Editing a minibinder against a bacterial cytoplasmic protein

The target is a cytoplasmic protein from bacteria, possibly just one domain of it: MKSTYLPYSGREGEIKNKVLFERCVTGTLCRWHEYGNKDYHAKYVGEIENGKPYGQGKLTFPNGNKYEGEWKDGKYDGQGTITFSNGDKLVGEYKDGKPWNVKGYDKNENITNKVVNGKKIKN

The starting minibinder is: QELVEVEDMTLDQMEEFAKNLIKYLLDMIRGGEGFDAQELLRYFNIAYIALRMLKKMKEDPEAAKKLIKKVKKDIRILLAFESGEDPDIDDDQ

The predicted pose of the binder on its target:
Amino acid sequence: MKSTYLPYSGREGEIKNKVLFERCVTGTLCRWHEYGNKDYHAKYVGEIENGKPYGQGKLTFPNGNKYEGEWKDGKYDGQGTITFSNGDKLVGEYKDGKPWNVKGYDKNENITNKVVNGKKIKN
Amino acid sequence: QELVEVEDMTLDQMEEFAKNLIKYLLDMIRGGEGFDAQELLRYFNIAYIALRMLKKMKEDPEAAKKLIKKVKKDIRILLAFESGEDPDIDDDQ
């Protein structure tokens, strides 16, 4: 029987979050840097591989938008949630930065749209 | 009017253009089909930063100069890393 209480819990405050900043000239011309300014650049906190987001992590933009979830090679990929600054959300599966199987919610948690296999479904 | 070139626009016109761009991008994301959400969130931030720069230029021109200088520096660094191209390549096109 393995104790899940002490060794792992006692060291949670010592786990060092890895930080990157996304610096973009356009929506497609971007680089990941360990240096940046949260007032101008999106700030990533999470797992990193080869200098890029990979695994679990959260990217927060200066405008208040954020993506939290799974990453692959610097892209939204897997289960995740975009939260917009107005409170709207886009929750579900992403592939290569794109919504794949997701539901959109307004700030009152009413479903506003769905994407299934990359295609919007009209209600 | 919203298609007027940026260099000819007043600060107020640039602000309204950026606000309209943000609204348009929100509508595209909510449309769902075929969009790159990561790309669009980056464009949201670019528009947001542009609005903040415009507002600072009206209120505190010296602070705006510092911000613009930082952005220009980031652009040069990004171009050097992203493509491997020297910023001096074919600058006389």

Nothing here is measured: the structures are predicted, and every effect comes from comparing those modelled interfaces.

The first variant puts lysine in place of the binder's Leu26 and serine in place of Ala37, and it is predicted to strengthen binding. In helix 1, the leucine has no steady partner, whereas lysine lies against the target's Phe84, hydrogen bonds to Asn86 and forms a salt bridge with Asp88. In helix 2, serine keeps the backbone bond to target Gly97 but gives up Pro99. Lysine's long stem and charged tip look like a good match, though neither edit is tested alone. Both enter the baseline.

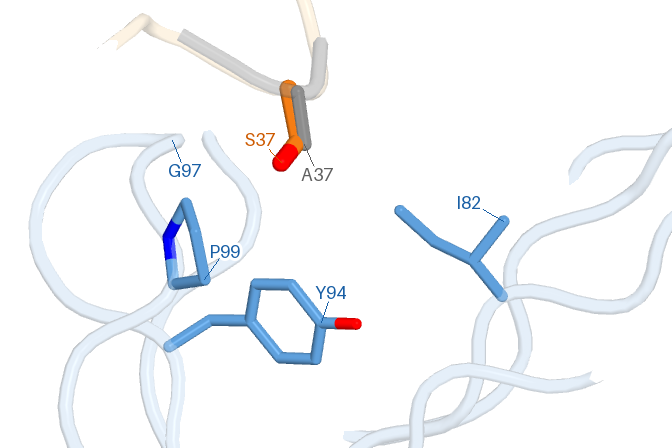
Serine in place of Ala37 near target Ile82, Gly97 and Pro99, with the old side chain gray, the new one orange and target residues blue. Throughout, dashed lines are the polar contacts of just the one model drawn; only those that persist from model to model count as bonds in the text.

With arginine in place of Ser37 and histidine in place of Glu39, the design ranks far worse. Arginine reaches the target's Ile82 and Pro99, while histidine keeps Thr28 but loses Gly27. Binder residues Lys26, Arg30 and Glu33 also shed contacts, so the bulky arginine may be crowding its neighbours, but histidine could share the blame.

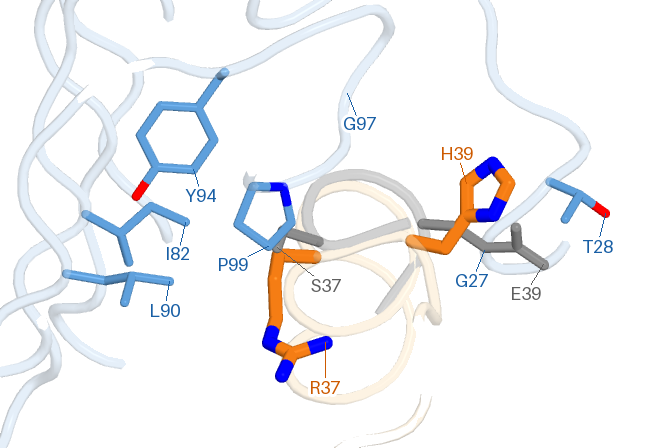
Arginine at 37 and histidine at 39, with target Gly27, Thr28, Ile82 and Pro99.

Proline in place of Phe44 is predicted to weaken binding sharply, leaving no reliable docked model. The phenylalanine only grazes the target's Asn63 and Asn65, so the likelier trouble is folding: proline lacks the backbone NH that helix 2 needs.

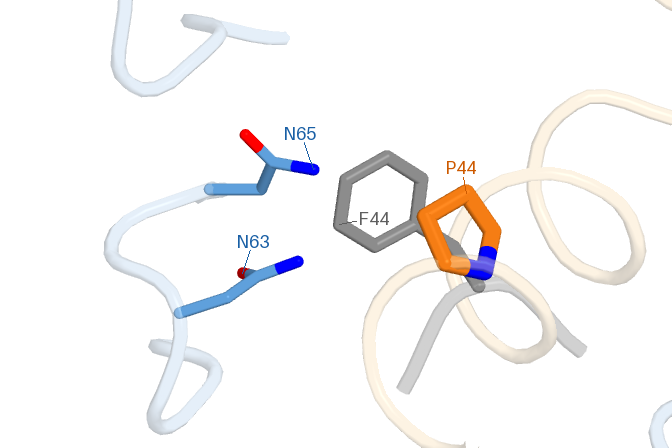
Proline in place of Phe44, beside target Asn63 and Asn65.

Glutamate in place of Gln38 ranks far worse. Glutamine hydrogen bonds to the target's backbone at Gly74 and Tyr76. Glutamate keeps the Tyr76 bond and adds a salt bridge to Lys75, but loses Gly74. The site probably wants an amide, which can donate hydrogen bonds as well as accept them.

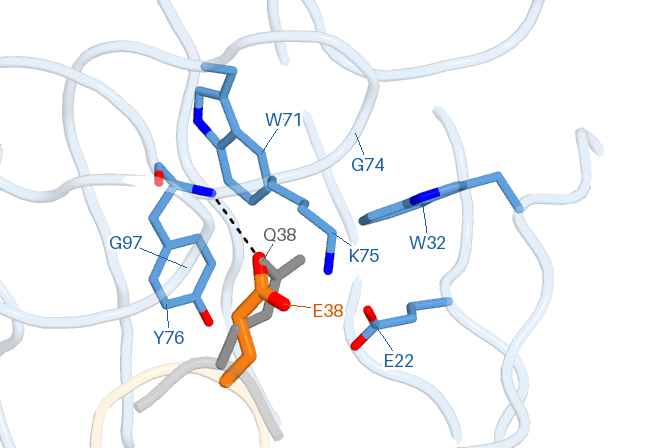
Glutamate in place of Gln38, with target Gly74, Lys75, Tyr76 and Gly97.

Next, phenylalanine in place of Gln38 and glutamine in place of Tyr43 greatly weaken predicted binding, and the model cannot place the binder with confidence. Phenylalanine cannot make Gln38's side-chain hydrogen bonds, and the ring that rested on the target's Thr26 and Gly27 is gone too. Either loss could matter.

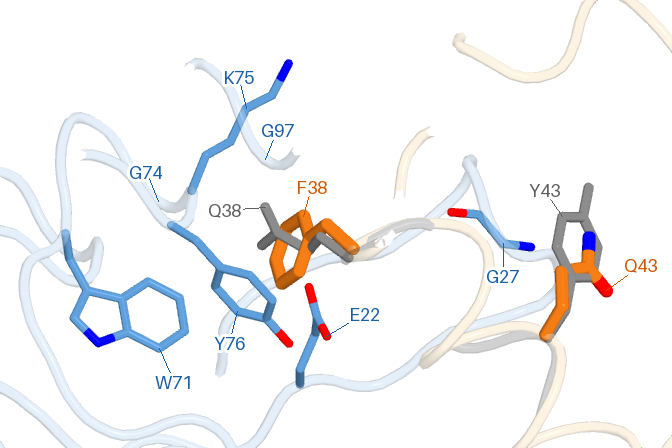
Phenylalanine at 38 and glutamine at 43, with target Gly27, Gly74 and Tyr76.

A variant with asparagine in place of Arg30 and arginine in place of Glu33 ranks worse. Arg30 leans on the target's Phe84 and pairs with Asp88, while Glu33, in the following loop, pairs with target Lys120. Asparagine merely brushes Lys120, and the new arginine finds no lasting partner. Losing both charge pairs is a plausible cause.

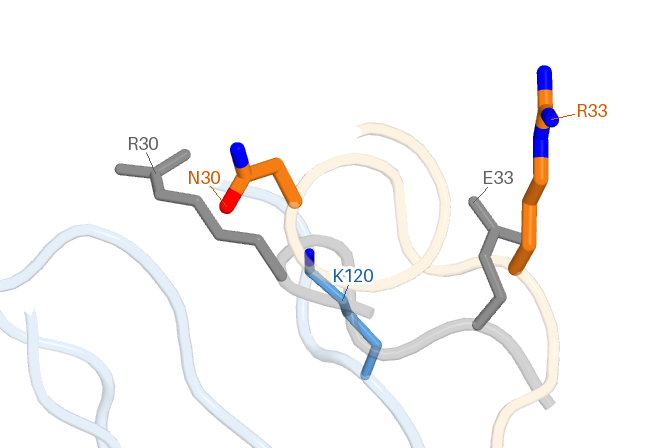
Asparagine at 30 and arginine at 33 near target Lys120, with the old binder overlaid on the new pose.

Tyrosine in place of Gln38, combined with lysine in place of Phe44, ranks far worse and yields no trustworthy pose. A ring may fit the glutamine's polar site poorly, or lysine may destabilise the binder where a hydrophobic group used to sit. There are no contacts to decide between these.

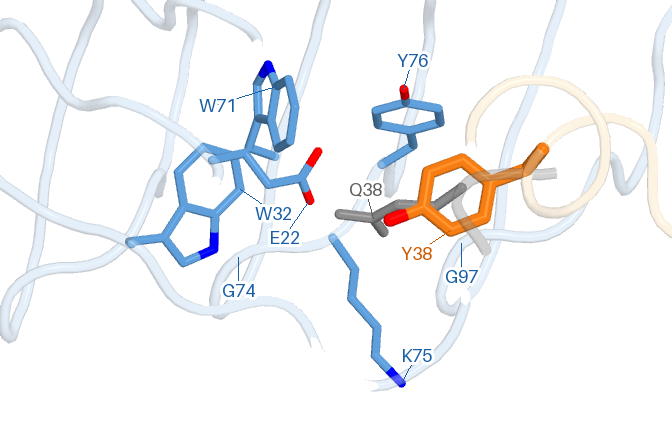
Tyrosine in place of Gln38, with target Gly74, Lys75 and Tyr76.

Serine in place of Arg30 is predicted to weaken binding. The backbone bond to the target's Asn113 survives, but the contact with Phe84 and the salt bridge to Asp88 disappear. This single edit suggests that the position needs reach and positive charge.

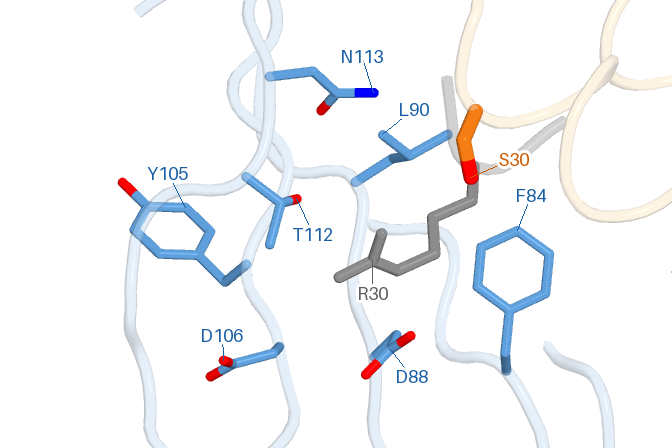
Serine in place of Arg30, with target Phe84, Asp88 and Asn113.

Putting tryptophan in place of Gly31 and valine in place of Gly32 makes the design rank worse. Gly31's backbone bond to the target's Asn113 is lost, both new residues only skim Lys120, and the binder's Lys26 and Arg30 leave Phe84. The turn ending helix 1 may have too little room or flexibility for this pair.

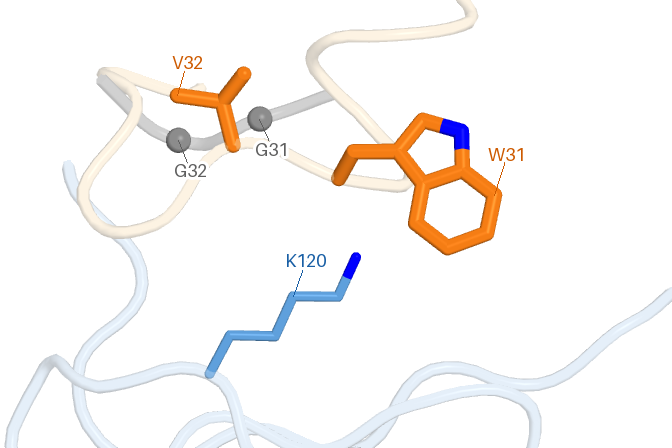
Tryptophan at 31 and valine at 32 near target Lys120, with the old binder overlaid on the new pose.

Serine in place of Asp92 leaves the ranking essentially unchanged, and the baseline stays. Neither residue, out in the binder's tail, makes steady contact with the target. Glu33's salt bridge to target Lys120 drops out here, which hints that this particular pairing is dispensable.

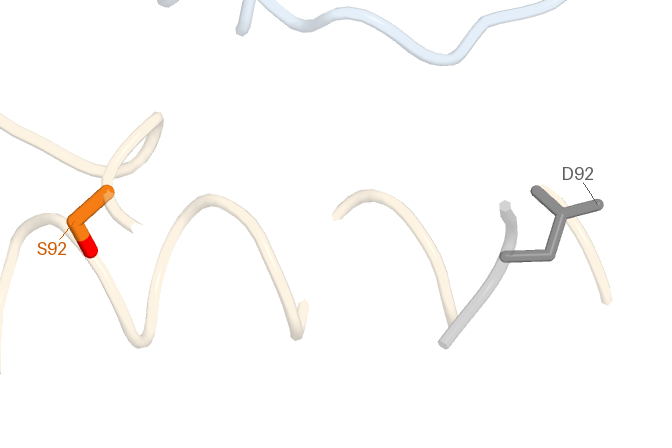
Serine in place of Asp92, with the old binder overlaid on the new pose and no target residue near enough to draw.

Lysine in place of Arg30, together with asparagine in place of Gly31, is predicted to strengthen binding. Lysine retains arginine's contacts with the target's Phe84, Asp88 and Asn113, while asparagine trades glycine's backbone bond for glancing contacts. The binder's Glu33 swaps its salt bridge for contact with target Lys119 and a hydrogen bond to the backbone of Lys120. The loop may be better seated, though the credit cannot be divided. Both edits join the baseline.

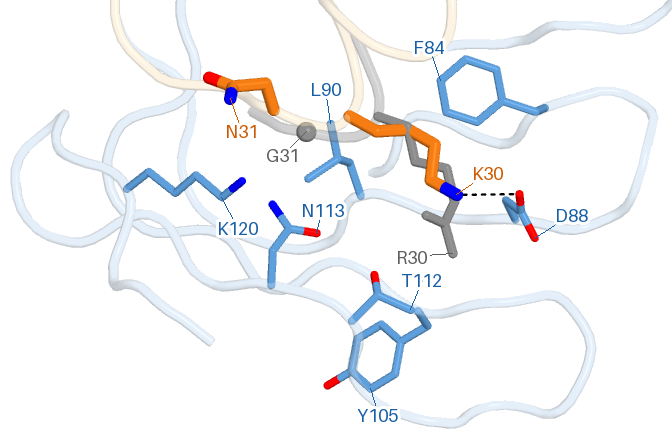
Lysine at 30 and asparagine at 31, with target Phe84, Asp88, Asn113 and Lys120.

With leucine in place of Glu33, predicted binding is much weaker. Leucine loses glutamate's hold on the target's Lys119 and Lys120, and the binder's Lys26 lets go of Phe84, Asn86 and Asp88. An acidic group next to those target lysines may help position all of helix 1.

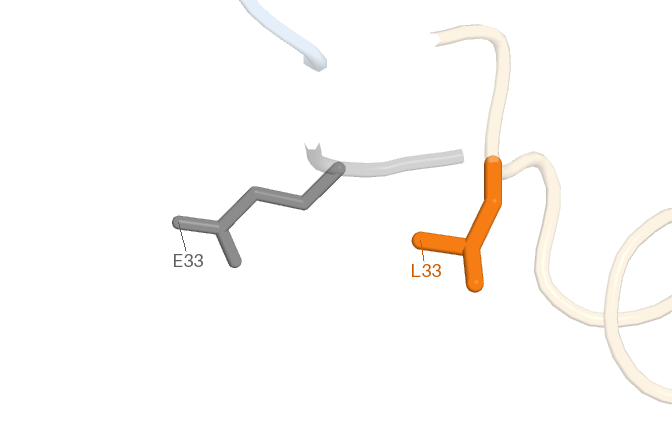
Leucine in place of Glu33, with the old binder overlaid on the new pose and no target residue within drawing range.

Tryptophan in place of Glu33 ranks far worse as well. It settles on no target residue, and the same Lys26 contacts vanish. A larger hydrophobic surface seems to be no substitute for the carboxylate.

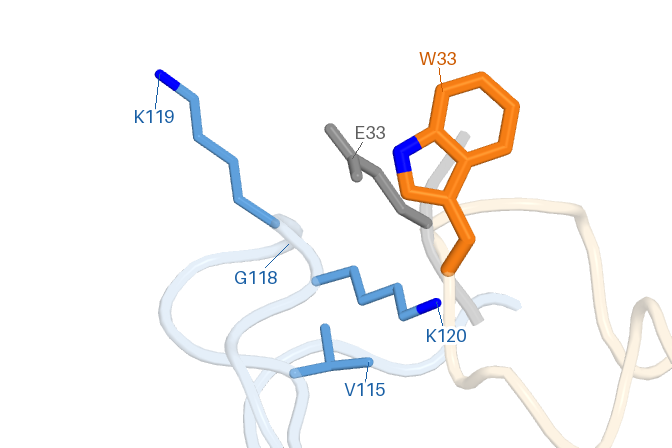
Tryptophan in place of Glu33, near target Lys119 and Lys120.

The pairing of tyrosine in place of Lys26 with glutamate in place of Gln38 ranks worse. Tyrosine still meets the target's Phe84 and hydrogen bonds to Asp88, but lacks the salt bridge and the Asn86 bond. Glutamate again gains Lys75 and loses Gly74, and now the backbone bond to Gly97 as well. Given its earlier showing, glutamate could account for the drop by itself.

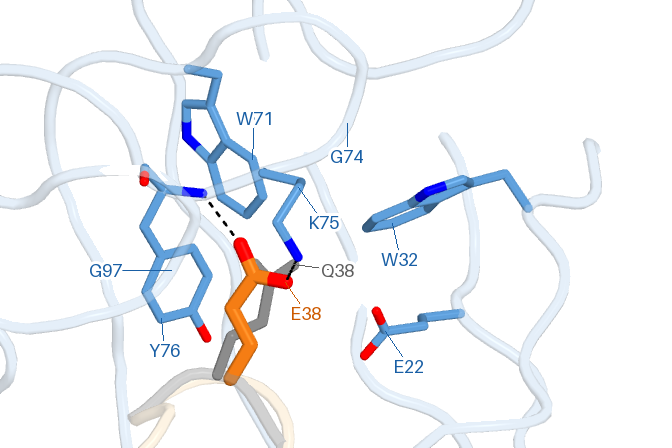
Glutamate in place of Gln38, facing target Gly74, Lys75, Tyr76 and Gly97.

Histidine in place of Lys26 plus proline in place of Glu39 ranks about level with the baseline and is not kept. Histidine touches the target's Phe84 and hydrogen bonds to Asp88, so a salt bridge may be optional here. Proline preserves the contacts with target Gly27 and Thr28, and is probably tolerated because it falls in the first turn of helix 2.

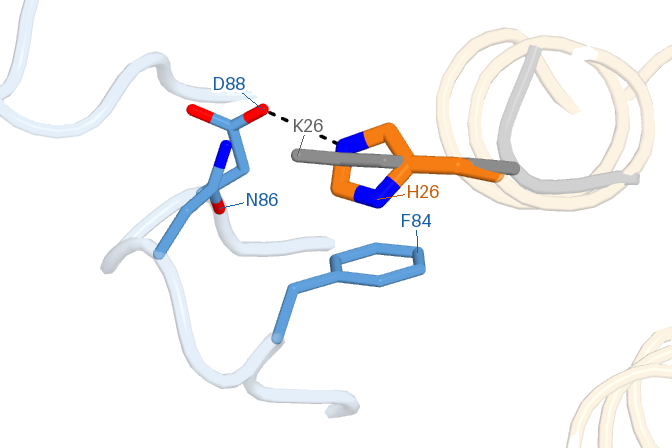
Histidine in place of Lys26, with target Phe84, Asn86 and Asp88.

Tyrosine in place of Ile29 and threonine in place of Tyr48 are together predicted to weaken binding. The new tyrosine keeps the target's Phe84 and bonds to Asn86 and Asp88, but the binder's Lys26 loses those very partners, suggesting competition for one site. Threonine hydrogen bonds to target Asn63 yet gives up the old ring's contact with Pro62, which may also cost something.

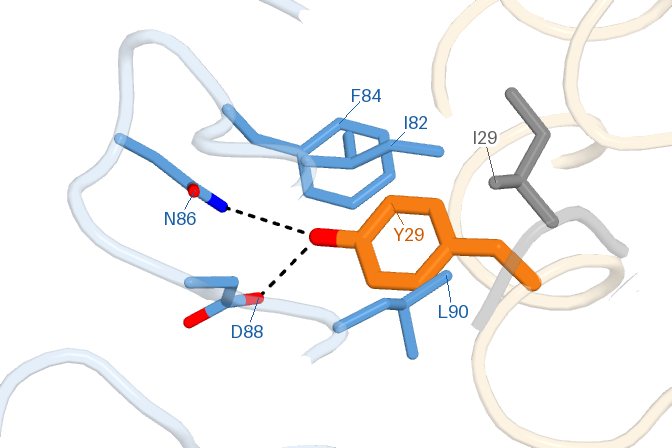
Tyrosine in place of Ile29, with target Phe84, Asn86 and Asp88.

Lysine in place of Ile46 is predicted to strengthen binding greatly. Isoleucine, in helix 2, rests against the target's Thr26. Lysine instead hydrogen bonds to the backbone of Val25, and the binder's Ile77 picks up Thr26. A flexible donor probably suits this loop's exposed backbone oxygen better than a branched hydrocarbon does. The edit is kept.

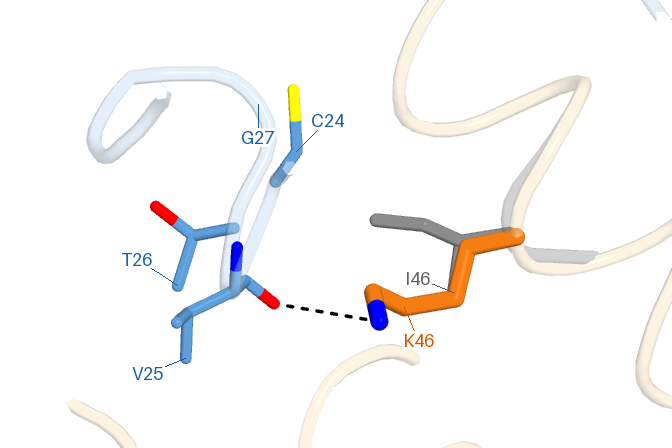
Lysine in place of Ile46, with target Cys24, Val25, Thr26 and Gly27.

That variant is the best overall. It carries Lys26, Lys30, Asn31, Ser37 and Lys46, has a confidently predicted interface and ranks far better than the start: QELVEVEDMTLDQMEEFAKNLIKYLKDMIKNGEGFDSQELLRYFNKAYIALRMLKKMKEDPEAAKKLIKKVKKDIRILLAFESGEDPDIDDDQ

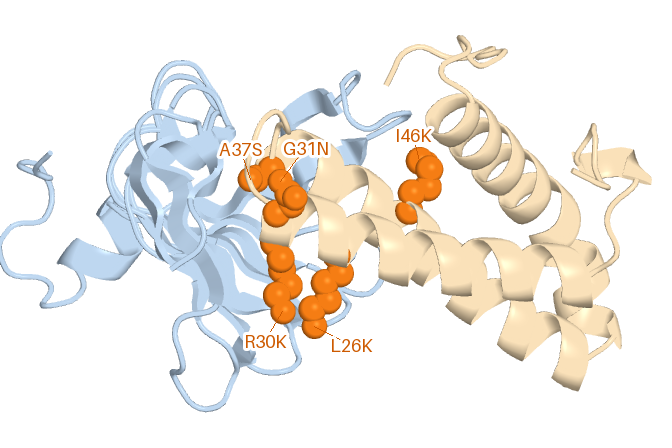
The final complex, with the target pale blue, the binder pale orange and changed side chains as orange spheres.

The predictions favor a binder whose helix 2 offers hydrogen bonds to the target's backbone, with glutamine at 38 for Gly74 and Tyr76 and lysine at 46 for Val25. The binder's Leu41, Arg42 and Asn45 also sit in this interface, though they are never varied. On helix 1, the models favor a long cation at 30 and lysine or perhaps histidine at 26, both facing the target's Phe84 and Asp88, followed by glutamate at 33 beside target Lys119 and Lys120.

The clearest things to avoid in the binder are proline at 44, an acid at 38, hydrophobic residues at 33 and a short side chain at 30. Bulk at 29, 31, 32 or 37 and rings at 38 also look unfavorable, although that evidence comes only from paired edits.